# Editing a nanobody against a bacterial toxin

The nanobody covers a mixed surface on this bacterial toxin: helices bearing aromatic and charged side chains, a neighboring glycine-serine turn, and a stretch near the C-terminus. Every structure and outcome here comes from computation, and no binding was measured.

Toxin sequence: MSSPEAPRRIALSPRAKQDFIDILRYTGETWGQEQLHAYRNKLDGALQRIARNPSIGNRAPELPETHRLYFAGSHVIVYRAQDSSIALVRILHQRMSLTRHL

Starting nanobody: EVQLVESGGGVVQPGGSLRLSCAASGFTFNRYAMYWYRQAAGIERELIASIDSDGFALYVDSVKGRFTISRDNSENTMYLQMNSLRAEDTGLYYCAAGGPVYYPDPDYWGQGTLVTVSS

The predicted pose of the binder on its target:
Amino acid sequence: MSSPEAPRRIALSPRAKQDFIDILRYTGETWGQEQLHAYRNKLDGALQRIARNPSIGNRAPELPETHRLYFAGSHVIVYRAQDSSIALVRILHQRMSLTRHL
Amino acid sequence: EVQLVESGGGVVQPGGSLRLSCAASGFTFNRYAMYWYRQAAGIERELIASIDSDGFALYVDSVKGRFTISRDNSENTMYLQMNSLRAEDTGLYYCAAGGPVYYPDPDYWGQGTLVTVSS
């Protein structure tokens, strides 16, 4: 069994990287630095949970079979599990159309 | 049809408290982030607090430490406890649901409840 101290690698797509930047910018501008750090820690925790158990996310009929959704508060993490890594596809707001934004 | 109905507004003295409620219906409440906005006369509506489906709350600096957002998913109700009220807190308070990550653009809005803080 895999060690919980050695999570699988997470690879961010260019769009997922930009999503993360935009979320952090908006959060800092709106809620301030203390709450930015708290919310970033919440998102980082969600990524760590996915890395330890890639099957934790739900499949959805509007997504390809390889994709899963993990709900992290106001955001949905869209990812694919790969053999030794997690490909992060997008980080979207819960009400955004998944088809339109993928 | 989605409905958001605010209540609990009123006239209160500086330093006083009010508790606002937002009763929600017509959607799966426990899956949505919820928001409080306020609007003073002559200015744009401003976001003041959010609470996600997990209960994680965020506040703007002007209300942090004085206001507490909460939700009761069994009653489809969100609350805003407002303590240590100041004259600048006067305004119309709206609850809202949903919206995209980068710009608050909630899908649904209440009609607002008026809070007046005056001596």

Numbering runs sequentially along each chain, without an antibody scheme. Initially, the nanobody's CDR2 and nearby framework cover toxin W31, Q35 and K42, CDR1 meets toxin H93 and R95, and CDR3 reaches toxin D19, Y26 and M96. Edits always change the nanobody. Each variant is built from and compared with the reference, the best design so far.

## 1. R31Y/Y32F/D54S/Y59E

Computed binding goes down with R31Y/Y32F/D54S/Y59E. Nanobody Y32 hydrogen-bonds to toxin R95, and D54 forms a salt bridge with toxin K42. Removing that hydroxyl and charge may be costly, though the variant cannot be placed reliably.

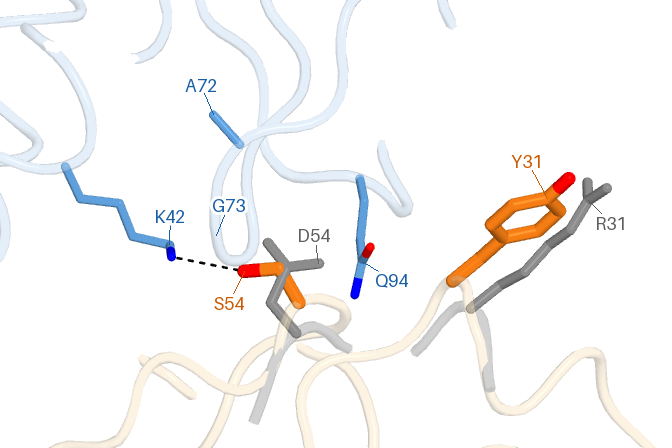
D54S and R31Y near toxin K42, G73 and Q94, with old side chains gray, new ones orange and toxin residues blue. Dashes in these pictures mark polar contacts in a single prediction; the description keeps to bonds found in a majority of the models.

## 2. S50I/A57N

S50I/A57N is predicted to diminish binding. The nanobody's small S50 rests against toxin W31, while A57 grazes toxin Q35. Branched isoleucine may crowd the tryptophan, but the new arrangement is uncertain.

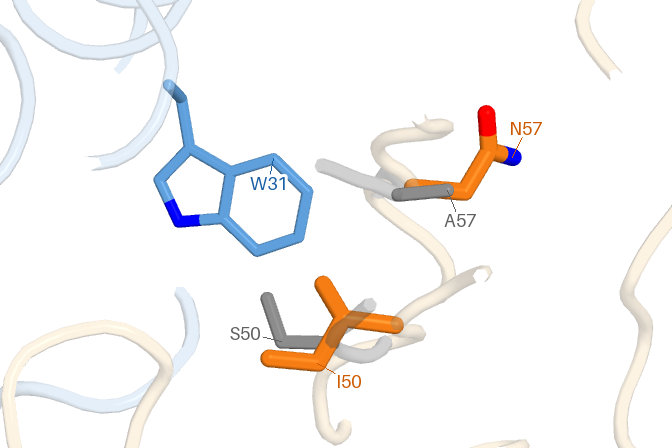
S50I and A57N with toxin W31.

## 3. Y35V/D54S/F56W/P100N

With Y35V/D54S/F56W/P100N, computed binding falls. Valine cannot reproduce nanobody Y35's hydrogen bond to toxin H93, and serine removes a charge facing toxin K42. Tryptophan may also overfill F56's place against toxin A38, Y39 and K42. No dependable structure separates these possibilities.

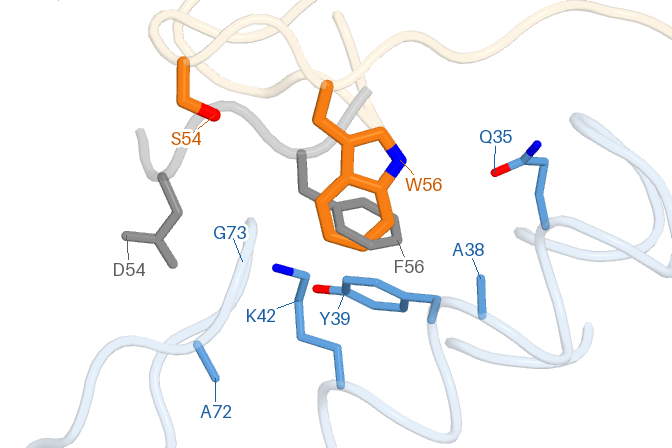
F56W and D54S beside toxin A38, Y39 and K42.

## 4. R31T/G98Q/V101T/D107W

The prediction for R31T/G98Q/V101T/D107W is diminished binding. Nanobody V101 lies against toxin M96, a nonpolar contact that threonine may suit less well. The other edited residues make only glancing contact in the reference, and their new positions are unresolved.

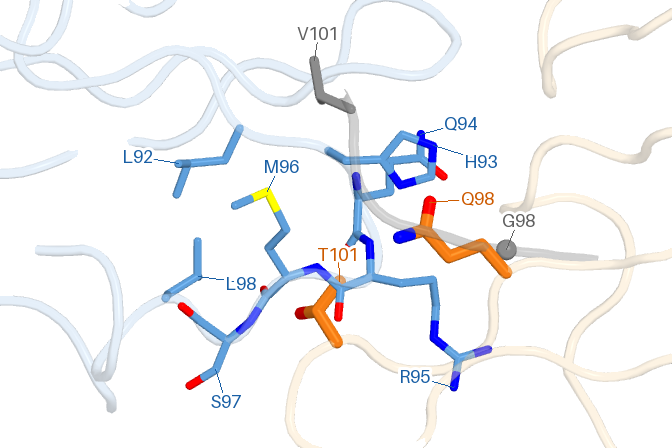
V101T and G98Q overlaid on the reference pose, near toxin H93, R95 and M96.

## 5. D52H/Y108K

D52H/Y108K lowers computed binding. Histidine removes the negative charge that pairs nanobody D52 with toxin K42, while lysine introduces positive charge near toxin R95. Both could be unfavorable, although the modelled complex is too uncertain to tell.

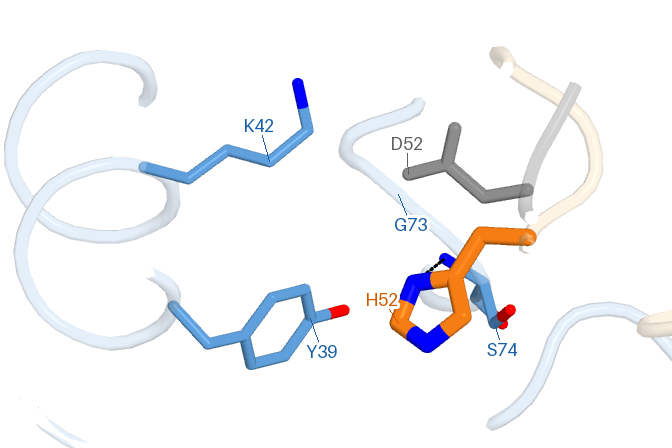
D52H among toxin Y39, K42, G73 and S74.

## 6. D52Q/A57R/P100G/Y102I

Binding is predicted to weaken with D52Q/A57R/P100G/Y102I. Glutamine cannot keep the salt bridge to toxin K42, nor isoleucine the tyrosine's hydrogen bond to toxin D19. No trustworthy pose emerges, and the starting design remains the reference.

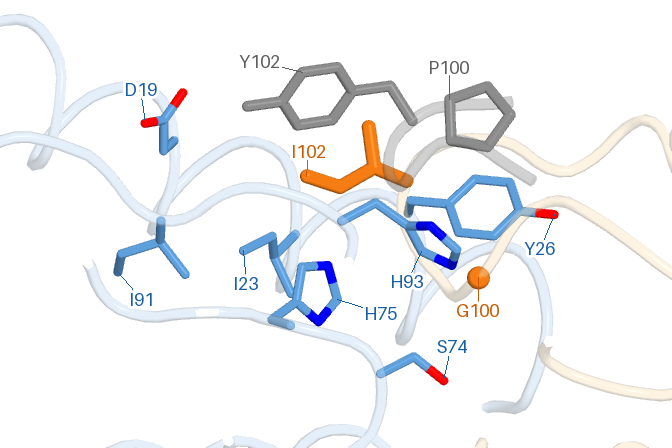
Y102I and P100G with toxin D19, Y26, H75 and H93.

## 7. V101G/D107E

V101G/D107E is predicted to boost binding and becomes the reference. Nanobody D107 only brushes toxin R95, whereas glutamate, one carbon longer, forms a salt bridge with it. That gain, or glycine's flexibility, may outweigh the losses: V101's packing against toxin M96, Y102's against toxin D22, and D54's hydrogen bond to the toxin G73 backbone.

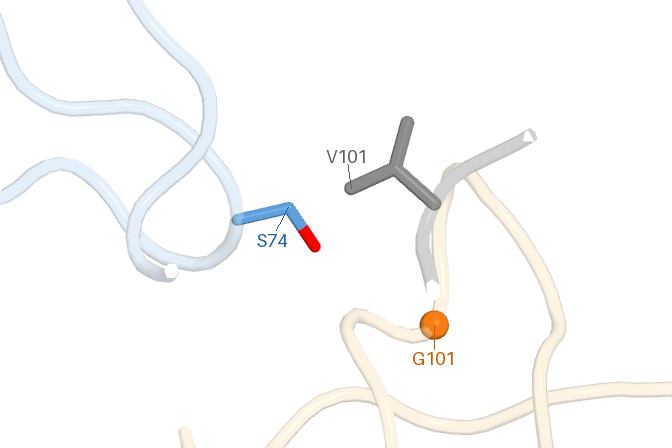
V101G near toxin S74, with the previous nanobody overlaid on the new pose.

## 8. G101L/Y103F

Computed binding drops with G101L/Y103F. Nanobody G101 has no stable partner, so leucine may restrict or crowd the loop. Phenylalanine keeps the ring that Y103 rests against toxin Y26 but lacks its hydroxyl. The resulting contacts are uncertain.

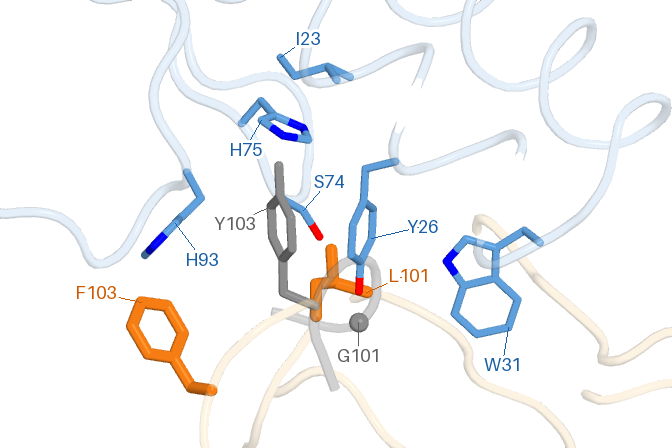
G101L and Y103F overlaid on the reference pose, near toxin I23, Y26 and H75.

## 9. L58K/Y102F/Y103F/P104A

L58K/Y102F/Y103F/P104A is predicted to diminish binding sharply. Nanobody L58 sits against toxin W31 and Q35, where burying a lysine's charge could be expensive. The CDR3 edits near toxin Y26 may contribute too, and the variant has no reliable placement.

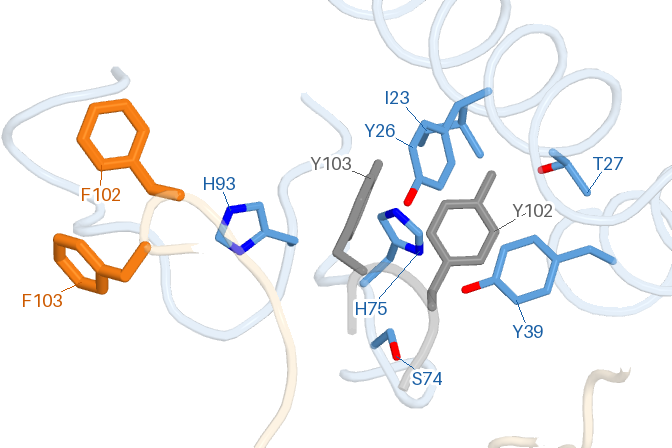
Y102F and Y103F overlaid on the reference pose, beside toxin I23, Y26 and H75.

## 10. D52H/L58Y

Computed binding goes far down with D52H/L58Y. In this reference, nanobody D52 nestles against toxin G73 and S74, and L58 against toxin W31 and Q35. Larger, rigid rings may fit these spaces poorly, though their positions remain unresolved.

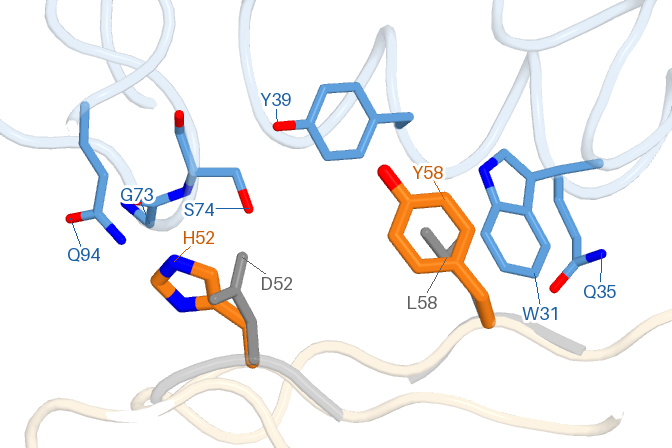
D52H and L58Y overlaid on the reference pose, with toxin W31, Q35, G73 and S74.

## 11. D52E/F56L

D52E/F56L brings a large fall in computed binding. Glutamate keeps the charge but may be too long beside toxin G73 and S74. Leucine lacks the flat ring that nanobody F56 lays against toxin A38, Y39 and K42. Without a dependable pose, both explanations are tentative.

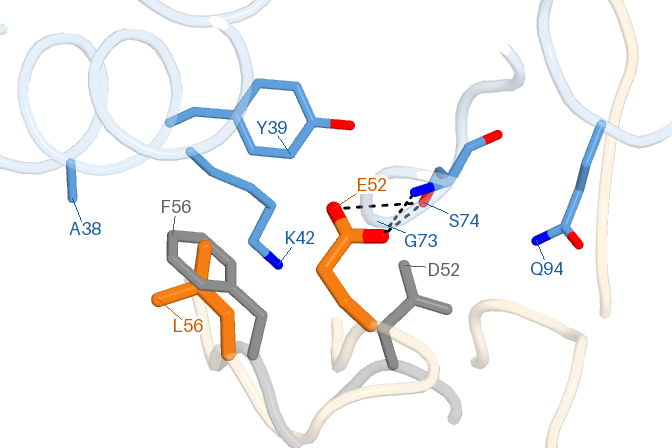
D52E and F56L near toxin A38, Y39, K42 and G73.

## 12. P100S/Y102G

P100S/Y102G is predicted to boost binding greatly, and both edits carry forward. Nanobody P100 only skims toxin R95, whereas serine packs against toxin H75 and hydrogen-bonds to it. Y102's marginal contacts give way to hydrogen bonds from the glycine backbone to toxin T27, W31 and Y39. Nanobody E107 also gains packing against toxin R95. Removing a rigid proline and a bulky ring plausibly lets CDR3 settle closer.

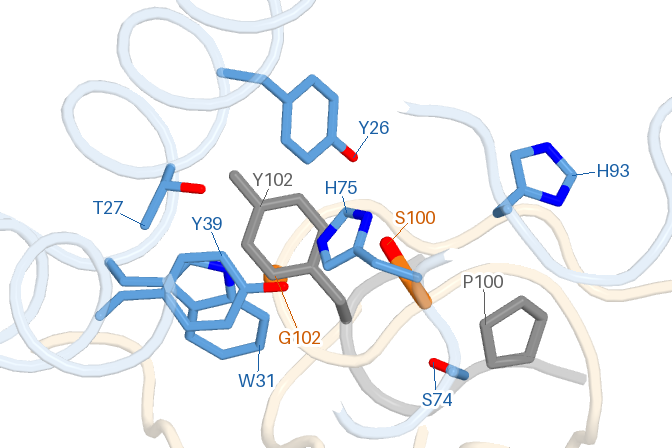
Y102G and P100S with toxin T27, W31, Y39 and H75.

## 13. D54E/L58M/Y103S/D105S

Computed binding goes up with D54E/L58M/Y103S/D105S, making this the reference. Nanobody E54 retains the salt bridge to toxin K42, and flexible M58 keeps leucine's contacts with toxin W31, Q35 and Y39. The serines give up packing against toxin I23, Y26 and H93 and a salt bridge to toxin R95. These contacts do not explain the improvement.

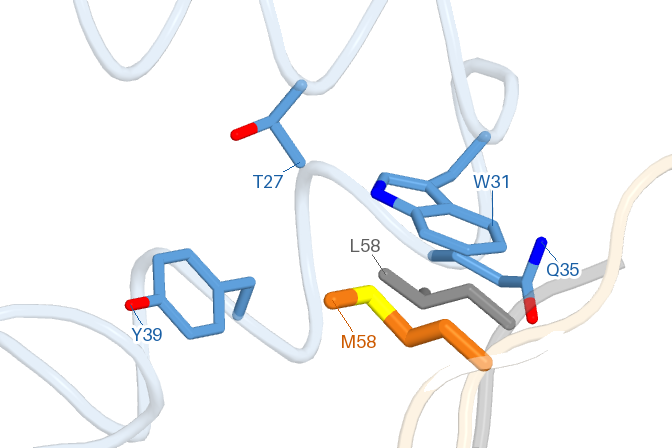
L58M beside toxin W31, Q35 and Y39.

## 14. R31N/E107D

R31N/E107D sends computed binding down. Nanobody E107 lies against toxin R95 and M96 and hydrogen-bonds to toxin M96 and S97, while the shorter aspartate merely grazes that methionine. R31N trades packing against toxin F71 for a backbone hydrogen bond to toxin Q94. New CDR2 contacts with toxin G73 and S74 apparently fail to compensate.

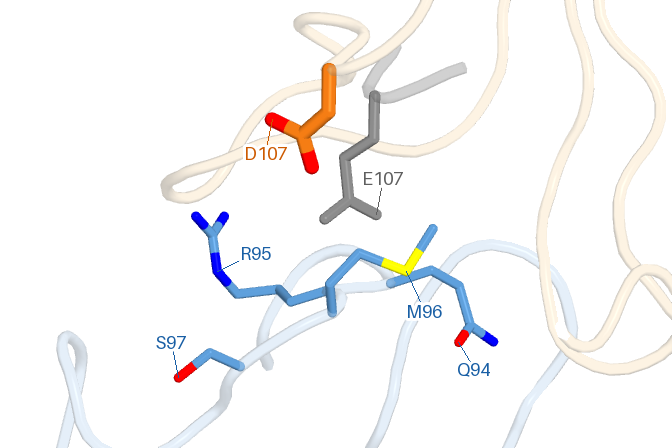
E107D near toxin R95, M96 and S97.

## 15. R31W/D52S

Predicted binding diminishes steeply with R31W/D52S. Tryptophan loses the contact with toxin F71, and serine stays beside toxin G73 but forfeits the salt bridge to toxin K42. The nanobody shifts, gaining other hydrogen bonds but breaking the backbone pairing between its G99 and toxin Q94.

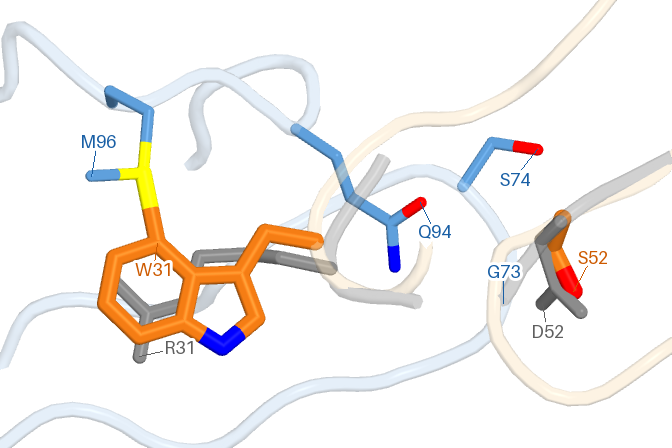
R31W and D52S near toxin G73, S74 and Q94, with the reference overlaid on the new pose.

## 16. S50L/M58Q

With S50L/M58Q, computed binding plunges. Both original residues touch toxin W31. Leucine may crowd that ring, while polar glutamine may cover it less favorably than methionine. The new geometry is uncertain.

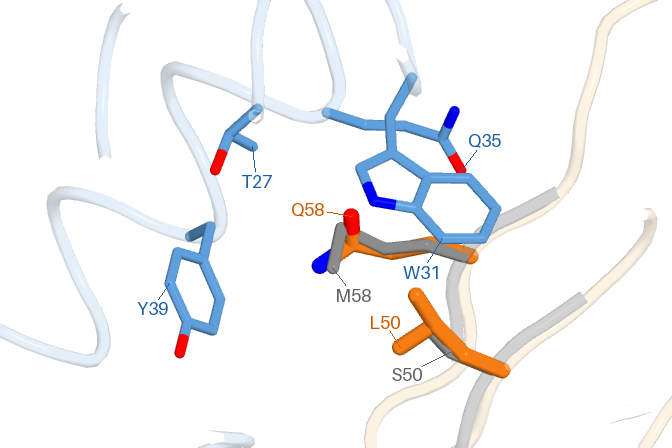
M58Q and S50L overlaid on the reference pose, around toxin W31, Q35 and Y39.

## What this toxin wants from a binder

Variant 13 is the best design overall, with far better predicted binding than the start. It carries D54E/L58M/P100S/V101G/Y102G/Y103S/D105S/D107E.

Final nanobody: EVQLVESGGGVVQPGGSLRLSCAASGFTFNRYAMYWYRQAAGIERELIASIDSEGFAMYVDSVKGRFTISRDNSENTMYLQMNSLRAEDTGLYYCAAGGSGGSPSPEYWGQGTLVTVSS

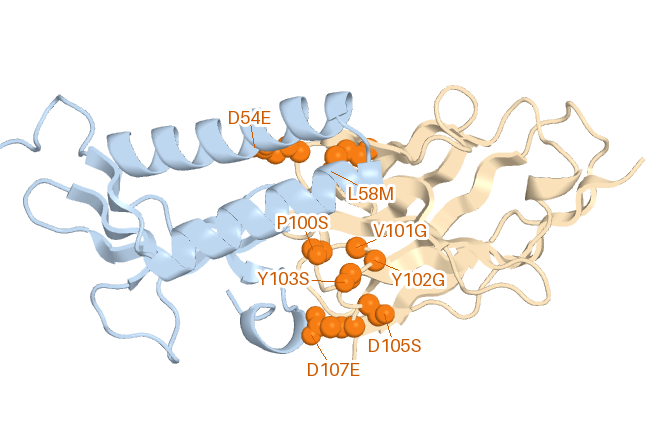
The final complex, with the toxin pale blue, the nanobody pale orange and side chains that differ from the start as orange spheres.

Every variant combines edits, so preferences at individual positions are inferences. Against the toxin's helices, the predictions favor a small serine at nanobody position 50, phenylalanine at 56 and nonpolar methionine or leucine at 58, with framework L47 and V60 helping to cover toxin W31. They also favor acids facing toxin K42: aspartate at 52 and either aspartate or glutamate at 54.

Near the toxin's C-terminus, they favor glutamate's reach at nanobody position 107, with Y32 and the G99 backbone holding toxin Q94 and R31 resting on toxin F71. CDR3 fares best with serine at 100 and glycines at 101 and 102, although the hydrogen bonds gained in variant 12 are not among the final model's main contacts.

The predictions argue against bulk at nanobody positions 50, 101 and 102, a charged, polar or aromatic side chain at 58, and removal of the negative charges facing toxin K42.